Editing an antibody Fv against a Paraburkholderia STAS domain

The target was a STAS domain-containing protein from Paraburkholderia, possibly just one domain of it: MAHRDVLSTTLEHRGDALVVTLAGRLDSSVAEKFHQMLRDAIVPTVRRLVIDFNGLDYINSAGLRIVLMVGKQIHGAEGRVIFVGLHGIVEEVFGTCGFLIIFDTAPSLEAALGAP

The starting binder was an antibody Fv: VH: DVQLQESGPSLVKPSQTLSLTCSVTGDSVADNYWSWIRKFPGNRLEYMGFVDLDDDKYYNPSLKSRISITRDTSKNQYYLDLNSVTTEDTATYYCANAGSIYWGQGTLVTVSA VL: DIVLTQSPATLSVTPGNSVSLSCRASQSVGKKFHWYQQKSHESPRLLIKYANKLESGIPSRFSGSGSGTDFTLSINSVETEDFGMYFCQQETNGTVTFGGGTKLEIK

Predicted complex (target, then binder):
């Protein structure tokens, strides 16, 4: 039986937006690697961070901390952070933690990229 | 099951600091986001603020010069300090997670000479 | 500042009848909008999250609708345990505010 990665991350720069597409599980085993990938991708010209959670089925406190830290970094540079595709337990956790008090959501990736 | 319990004085004099403790069981204070909410006489609710995983604070602008929310992860507690209280701060104070799903039972604090 | 205005302030109903409670926001809150119930001597209880999602353990006679500025909580066939206060809440732009409440009481 083939071993599968816990988290799959795809990064795409679209103008001043960084689009992060997640699939699988964002937990302690992948948190540092994920954070390093985002640190490398978030260059000063990134003004919009869009994270697509459609493929993500699990997140724990370690994963939440990474999302919070990079989101604050973008906000500190007066950028925007937008989440799309929250569902299931990930949506429940974000709601419980008050994450959506701090950060915006959009109904689709297209909407997140086209918002004023 | 997450449970929250407020404790502190029921009577505070004007100009003093109102200090309350929330004791959390069934979850770690270090691993979640924690808030204070109050209900005035007449049933008006006010969200006072919360603290995040990194101990950053998000305060209601109407309170930001007077409020402090802090935590002690070793005691699994977090705290409210409200400075320079007046009789208008008389309310039932609730601790709750930041998303307002788990609430304590509430504690009435009266501010009176 | 986002102000939430709830109406009516008091709603009298005979058990078995259906009611709707209104909450209007002074500016758009999208779907970052929630409904709470508070019975006498109890803490508030979340009923509906994100405008229309029923919280686990809440009876299906409760439902929510709306987006943007106009929101409705509906209770189909009110039961005696439903009497109490109902509050709306929004969490947009880093702020959390509550409406003034609607008291649901027996007619």
């Amino acid at each position: 039986m083939a071993h599968r990665d816990v988290l799959s991350t795809t990064l795409e720069h679209r103008g001043d937006a960084l689009v992060v597409t997640l699939a699988g599980r964002l937990d302690s085993s992948v948190a540092e690697k994920f954070h390093q990938m985002l640190r490398d991708a978030i260059v000063p010209t990134v003004r919009r961070l869009v994270i697509d959670f459609n493929g993500l089925d699990y997140i724990n406190s370690a994963g939440l901390r990474i999302v919070l830290m990079v989101g604050k970094q973008i906000h500190g540079a007066e950028g925007r952070v937008i989440f799309v595709g929250l569902h299931g337990i990930v949506e429940e956790v974000f709601g419980t933690c008050g994450f959506l008090i701090i950060f915006d959501t959009a109904p689709s990736l297209e909407a997140a990229l086209g918002a004023p | 099951d997450v449970q929250l319990q407020e404790s502190g004085p029921s009577l505070v004099k004007p100009s003093q600091t109102l200090s309350l403790t929330c004791s959390v069981t069934g979850d770690s204070v270090a691993d979640n986001y924690w808030s204070w909410i109050r209900k005035f006489p007449g049933n008006r609710l006010e969200y006072m603020g919360f603290v995040d995983l990194d101990d950053d604070k998000y305060y209601n602008p109407s309170l930001k010069s007077r409020i402090s929310i802090t935590r002690d992860t070793s005691k699994n507690q977090y705290y409210l300090d409200l400075n320079s209280v007046t009789t208008e701060d008389t309310a039932t104070y609730y601790c709750a997670n930041a998303g307002s799903i788990y609430w304590g039972q509430g504690t009435l604090v009266t501010v009176s000479a | 500042d986002i102000v939430l205005t709830q109406s009516p302030a008091t709603l009298s109903v005979t058990p078995g009848n259906s009611v709707s409670l209104s909450c209007r926001a002074s500016q758009s809150v999208g779907k970052k909008f929630h409904w709470y119930q508070q019975k006498s001597h109890e803490s508030p209880r979340l009923l509906i999250k994100y405008a229309n999602k029923l919280e686990s353990g809440i009876p299906s006679r409760f439902s929510g609708s709306g987006s943007g500025t106009d929101f409705t909580l509906s209770i189909n066939s009110v039961e005696t345990e439903d009497f109490g206060m109902y509050f709306c809440q929004q969490e947009t732009n880093g702020t959390v505010t509550f409406g003034g409440g609607t008291k649901l009481e027996i007619k």

The site was largely helical. A hydrophobic patch of target L68, C97 and F99 through I102 was accompanied by basic R65 and K72 and acidic E91 and D104. Heavy-chain CDR-H2 met the basic residues with aspartates, CDR-H3 held target T96, and the light-chain loops covered L100 and I101 and offered lysines to the acids.

Binder residues here are labelled heavy-chain or light-chain and numbered sequentially along each chain; unlabelled residues are the target's. The baseline means the best design so far. All structures and binding effects were computed, not measured, and may be mistaken.

The first design, heavy-chain D54Q and N97L, was predicted to reduce affinity compared with the starting baseline. In CDR-H2, glutamine traded salt bridges to R65 and K72 for a hydrogen bond to K72 and contact with L68 and M69. In CDR-H3, leucine lost touch with T96, and the backbone bond from heavy-chain G99 to T96 also disappeared. That loosening may have been the cost, though the edits were not separated.

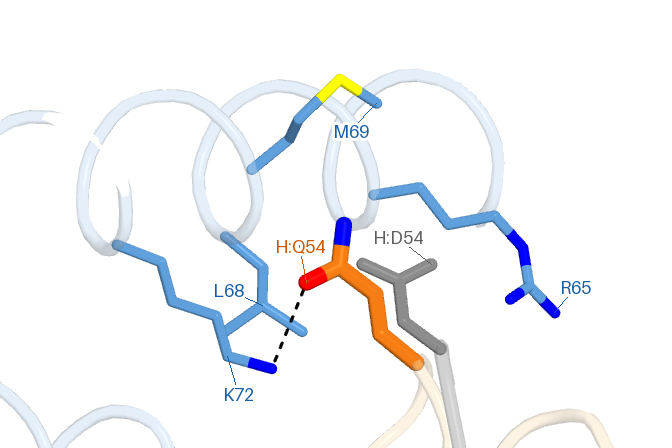
Heavy-chain D54Q, with the old side chain gray, the new one orange, and target R65, L68, M69 and K72 blue. Each close-up shows one of several predicted models, with close polar atoms joined by dashes; the text follows the consensus of the predictions, so the two can differ.

With heavy-chain G99D and light-chain Y50F, the modelled binder bound far less readily. The CDR-H3 glycine had bonded to the T96 backbone, and the CDR-L2 tyrosine had rested on L100. No reliable pose emerged, so there were no new contacts to explain the drop.

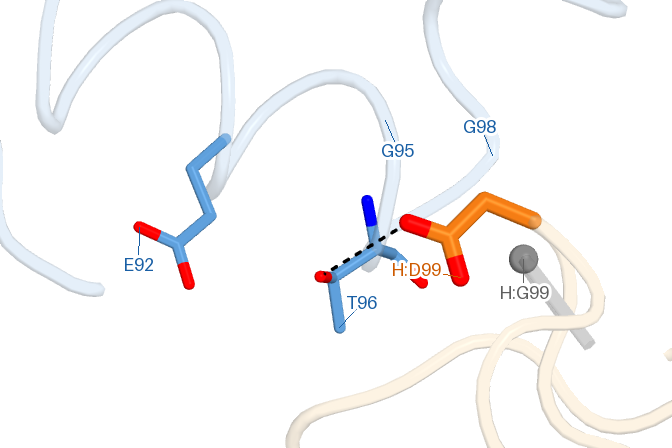
Heavy-chain G99D with target E92, G95, T96 and G98.

For heavy-chain D54L and light-chain E55H, the prediction was better binding. Leucine gave up the aspartate's salt bridges and lay against R65, L68 and M69, while heavy-chain A30 and D31 gained hydrogen bonds to R65 and S61. This spot probably suited a hydrophobic side chain, since even arginine offers a nonpolar stem. Light-chain position 55, in CDR-L2, made no lasting contact before or after. Both edits entered the baseline.

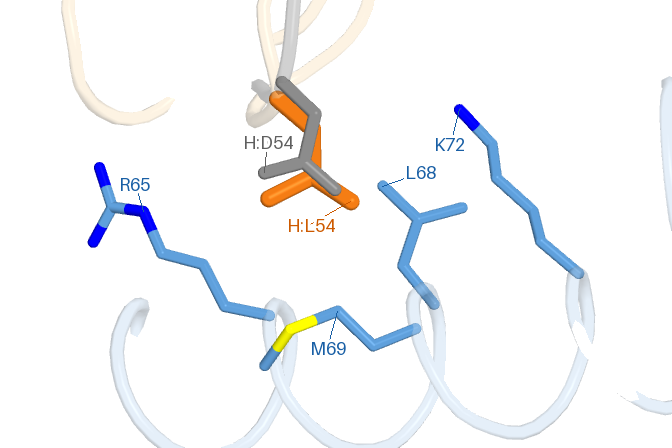
Heavy-chain D54L with target R65, L68, M69 and K72.

Heavy-chain Y58H and light-chain N93L probably left binding less tight, going by the prediction. In CDR-H2, histidine kept the tyrosine's contact with I102 but not its hydrogen bond to K72. In CDR-L3, leucine lost a glancing contact with I101. Heavy-chain A30 and D31 also let go of R65, and no single loss stood out as the cause.

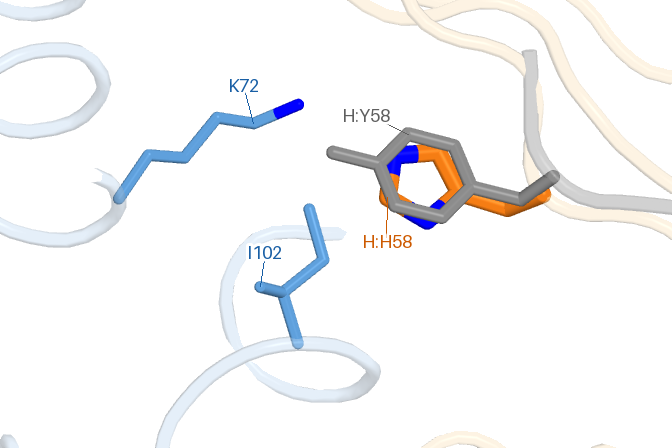
Heavy-chain Y58H with target K72 and I102.

Heavy-chain L54G and Y58K were predicted to reduce affinity sharply against the baseline. Glycine only grazed L68 where leucine had covered R65, L68 and M69, and lysine held neither K72 nor I102. Stripping so much nonpolar contact from CDR-H2 probably hurt, and a positive charge near K72 may have added to it.

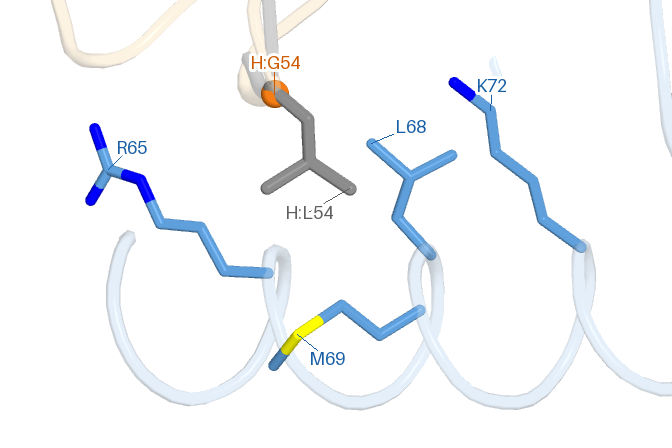
Heavy-chain L54G with target R65, L68, M69 and K72.

Carrying light-chain K32H and G94I, the binder was expected to bind much less readily. The CDR-L1 lysine had bonded to the backbone of L100 and F103 and paired with D104; histidine, shorter and mostly neutral, merely brushed L100 and T105. In CDR-L3, isoleucine kept the backbone bond to I101. The contacts pointed to the lost lysine, without clearing the isoleucine.

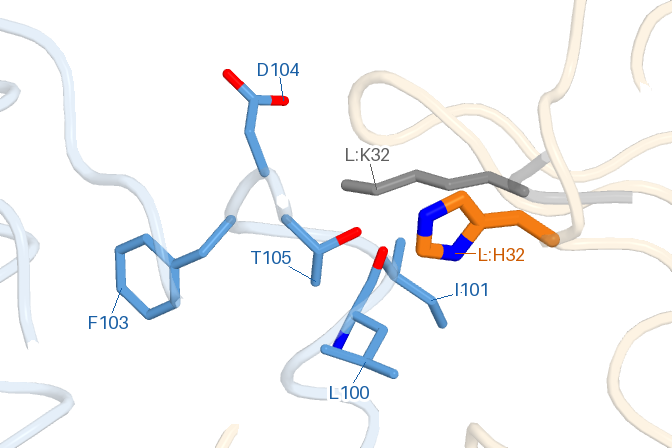
Light-chain K32H with target L100, I101, F103, D104 and T105.

For heavy-chain G99K and Y102D, both in CDR-H3, the computed verdict was far worse. Lysine leaned on T96 but lost the glycine's backbone bond, and aspartate gave up the tyrosine's contact with T96. Heavy-chain N97 lost its bond there too, suggesting that the loop no longer sat closely against the helix.

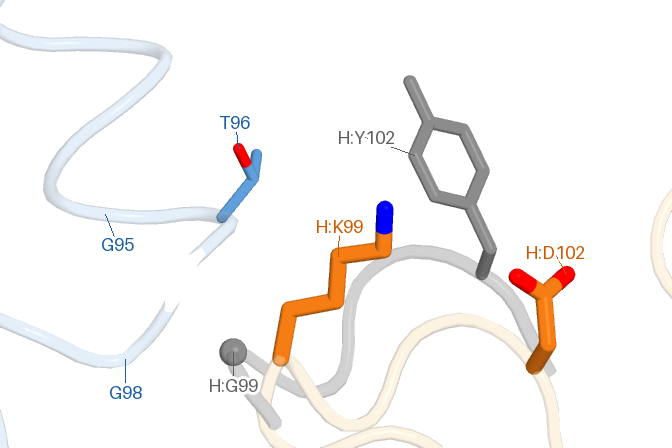
Heavy-chain G99K and Y102D with target G95, T96 and G98.

Light-chain G94Y alone left predicted binding about as tight as before. Tyrosine kept the backbone bond to I101, added a hydrogen bond to H75 and lay against I102. There was evidently room for a ring, but the extra contacts brought no clear gain, and the baseline stood.

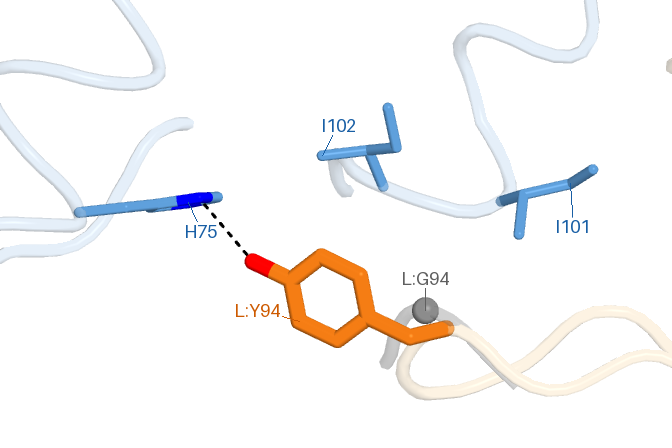
Light-chain G94Y with target H75, I101 and I102.

Heavy-chain I101Y, compared with the baseline, was predicted to enhance affinity. This CDR-H3 isoleucine had touched only T96, whereas tyrosine spread across E92, G95 and T96. A glycine such as G95 leaves a flat patch on a helix, which plausibly suited the ring. Light-chain K49 also gained a salt bridge to E92, although heavy-chain A30 and D31 released R65. The edit was carried forward.

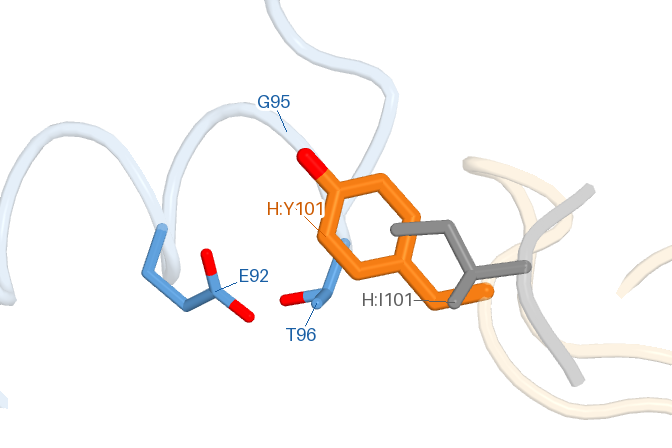
Heavy-chain I101Y with target E92, G95 and T96.

With heavy-chain D52N and L54I, the modelled binder bound far less readily. The CDR-H2 aspartate had touched L68 and paired with K72; in a shifted pose, asparagine went to C97 instead. Isoleucine stayed on R65 but left L68 and M69 for S61 and L64. The lost charge may have unmoored the loop, or isoleucine's branching near the backbone may have fitted poorly.

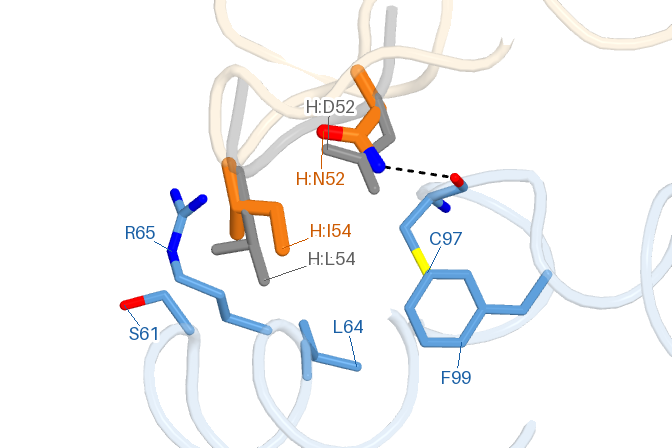
Heavy-chain L54I and D52N, with the old binder laid onto the new pose, beside target S61, L64, R65, C97 and F99.

Heavy-chain D31R and Y101L came out worse in the prediction. In CDR-H1, arginine scarcely reached S61, where aspartate had rested, and it brought positive charge toward the helix bearing R65. Leucine kept only a faint touch on T96, consistent with a ring being useful for spanning E92 and G95. Either edit could have contributed.

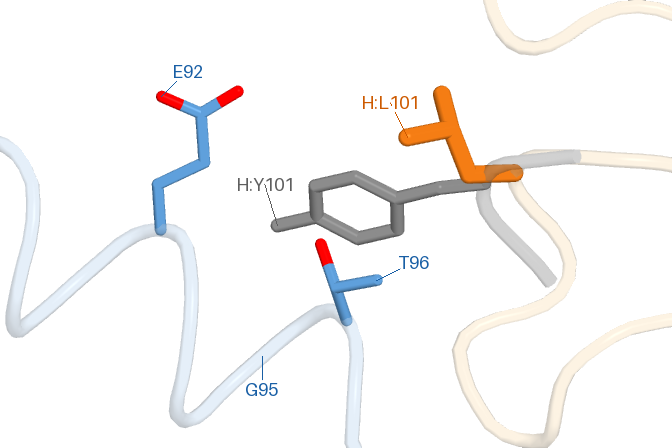
Heavy-chain Y101L with target E92, G95 and T96.

Heavy-chain G99Y and Y101W probably left binding much less tight, as modelled. The new tyrosine reached G95, L100 and I101 but forfeited the backbone bond to T96, while tryptophan kept G95 and T96 and lost E92. Like the aspartate and lysine designs, this suggested little tolerance for a side chain at heavy-chain 99, though each carried a second edit.

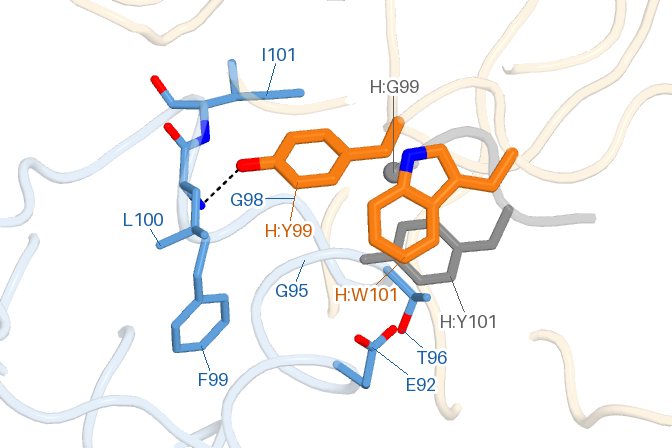
Heavy-chain G99Y and Y101W with target E92, G95, T96 and G98 through I101.

Heavy-chain L54R and light-chain G94V were predicted to lower affinity relative to the baseline. Arginine stayed on L68 and M69 but lost R65, perhaps through repulsion between like charges. Valine preserved the backbone bond to I101, yet light-chain K32 stopped packing against L100, so the light chain may have shared the cost.

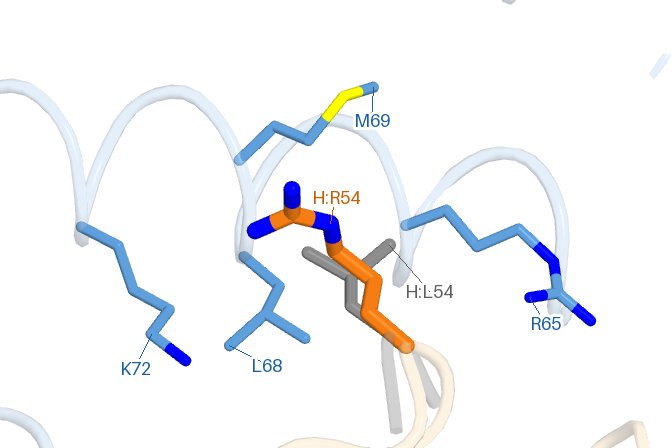
Heavy-chain L54R with target R65, L68, M69 and K72.

Given heavy-chain Y58F and light-chain T95I, the binder was expected to bind much as before. Phenylalanine held neither K72 nor I102, and the CDR-L3 isoleucine lost a marginal contact with I101. The tyrosine's hydrogen bond therefore looked dispensable, and its loss was unlikely to explain the earlier histidine and lysine designs. Neither edit was kept.

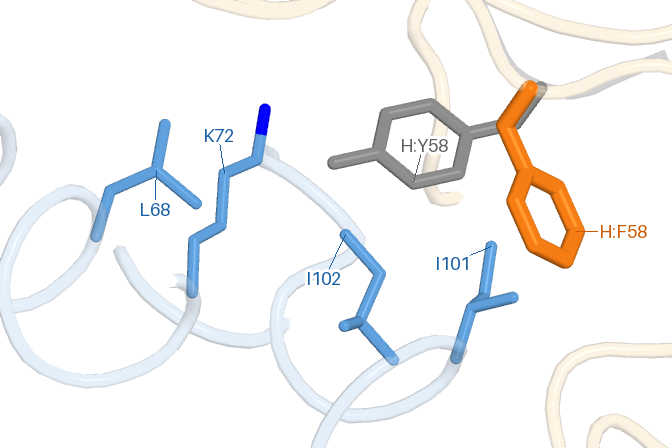
Heavy-chain Y58F with target L68, K72, I101 and I102.

For heavy-chain Y33G and light-chain G94Y, the computed verdict was far better. The CDR-H1 tyrosine had covered L68, C97 and F99, and glycine only skimmed T96 and C97. Its neighbours gained, however: heavy-chain N32 bonded to the C97 backbone, and heavy-chain A30 and D31 recovered R65. The light-chain tyrosine again reached H75 and I102. Since it had been neutral alone on an earlier baseline, the gain probably depended on removing the heavy-chain ring and letting CDR-H1 settle, though the edits may have cooperated. Both joined the baseline.

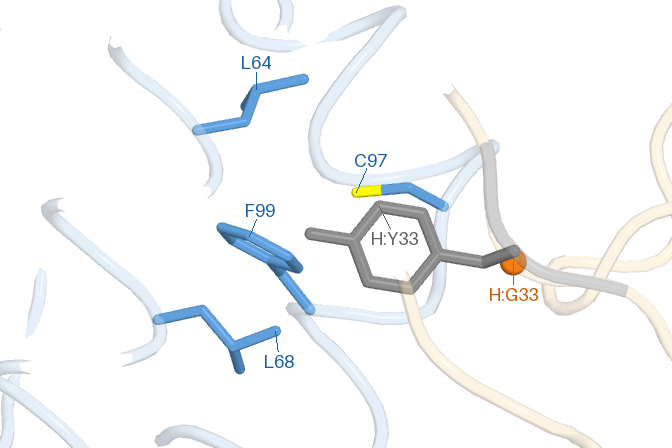
Heavy-chain Y33G with target L64, L68, C97 and F99.

Heavy-chain D31Y and Y102F probably left binding just as tight, by the prediction. Tyrosine stayed against S61 without the aspartate's hydrogen bond or its salt bridge to R65, and phenylalanine grazed T96 as its predecessor had. Heavy-chain L53 gained F99 while heavy-chain A98 lost a backbone bond to T96. These changes were apparently minor or offsetting, and the baseline stayed.

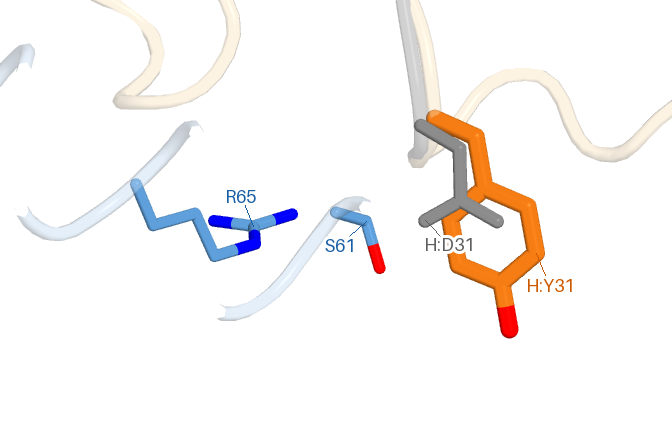
Heavy-chain D31Y with target S61 and R65.

Heavy-chain D31N, compared with the baseline, was predicted to preserve affinity. Asparagine still lay against S61 but lost both the hydrogen bond there and the salt bridge to R65. As a lone edit, it suggested that those polar contacts were worth little, perhaps because water competed for them. It was not adopted.

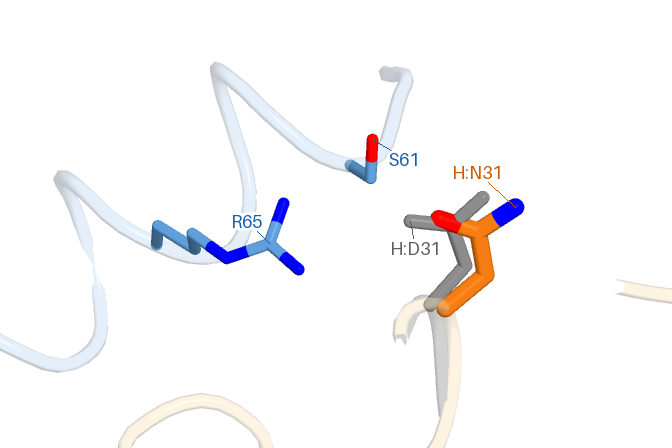
Heavy-chain D31N with target S61 and R65.

With heavy-chain N97H and light-chain Y94L, the modelled binder bound about as readily as before. Histidine remained on T96 without the asparagine's hydrogen bond, and heavy-chain N32 picked up a bond to T96. Leucine lost the bonds to H75 and the I101 backbone but nestled against I101 and I102. The new contacts may have made up for the old, and the baseline was unchanged.

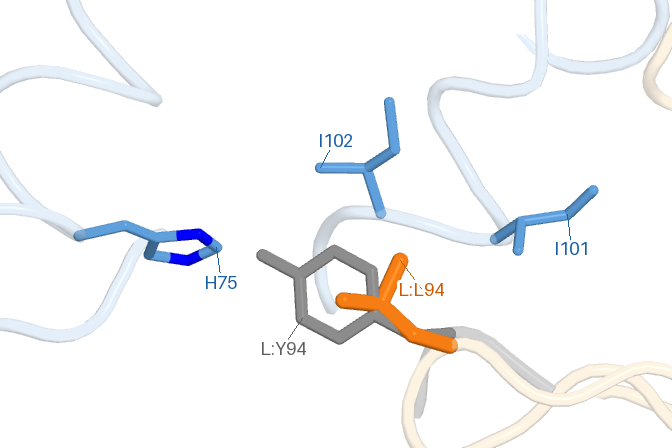
Light-chain Y94L with target H75, I101 and I102.

The best design overall carried heavy-chain Y33G, D54L and I101Y with light-chain E55H and G94Y. It was predicted to bind far better than the start, with a confidently modelled interface, and its sequence was: VH: DVQLQESGPSLVKPSQTLSLTCSVTGDSVADNGWSWIRKFPGNRLEYMGFVDLLDDKYYNPSLKSRISITRDTSKNQYYLDLNSVTTEDTATYYCANAGSYYWGQGTLVTVSA VL: DIVLTQSPATLSVTPGNSVSLSCRASQSVGKKFHWYQQKSHESPRLLIKYANKLHSGIPSRFSGSGSGTDFTLSINSVETEDFGMYFCQQETNYTVTFGGGTKLEIK

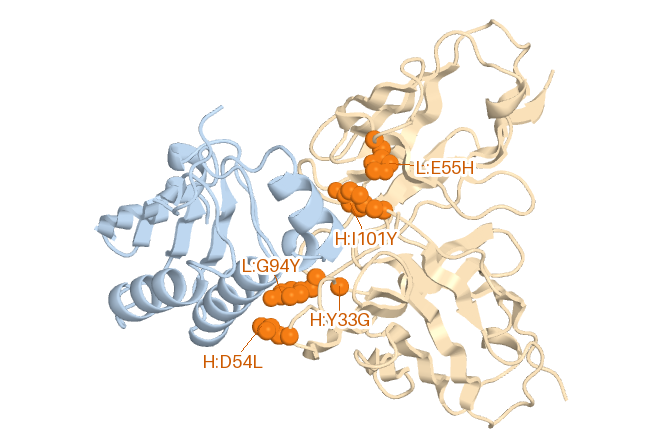
The whole final complex, with the target pale blue, the binder pale orange, and side chains that differ from the start as orange spheres.

The predictions favored leucine at heavy-chain 54 against R65, L68 and M69, and tyrosine at heavy-chain 101 across E92, G95 and T96. They also favored glycine at heavy-chain 99 and, alongside light-chain Y94, at heavy-chain 33, apparently so that the loops could approach the backbone of T96 and C97. The best design retained heavy-chain D52 facing K72 and light-chain K32 at the backbone of L100 and F103. Heavy-chain F50 and light-chain V96 covered I101 but were never varied.

Some positions looked more forgiving: heavy-chain 31 accepted asparagine or tyrosine, heavy-chain 58 phenylalanine, heavy-chain 97 histidine, and light-chain 94 leucine. The things to avoid, all inferred from paired edits, were bulk or charge at heavy-chain 99, glycine or arginine at heavy-chain 54, new positive charge near R65 and K72, and loss of heavy-chain D52 or light-chain K32. Overall, the predictions favored a close fit around a few charged anchors over simply adding polar contacts.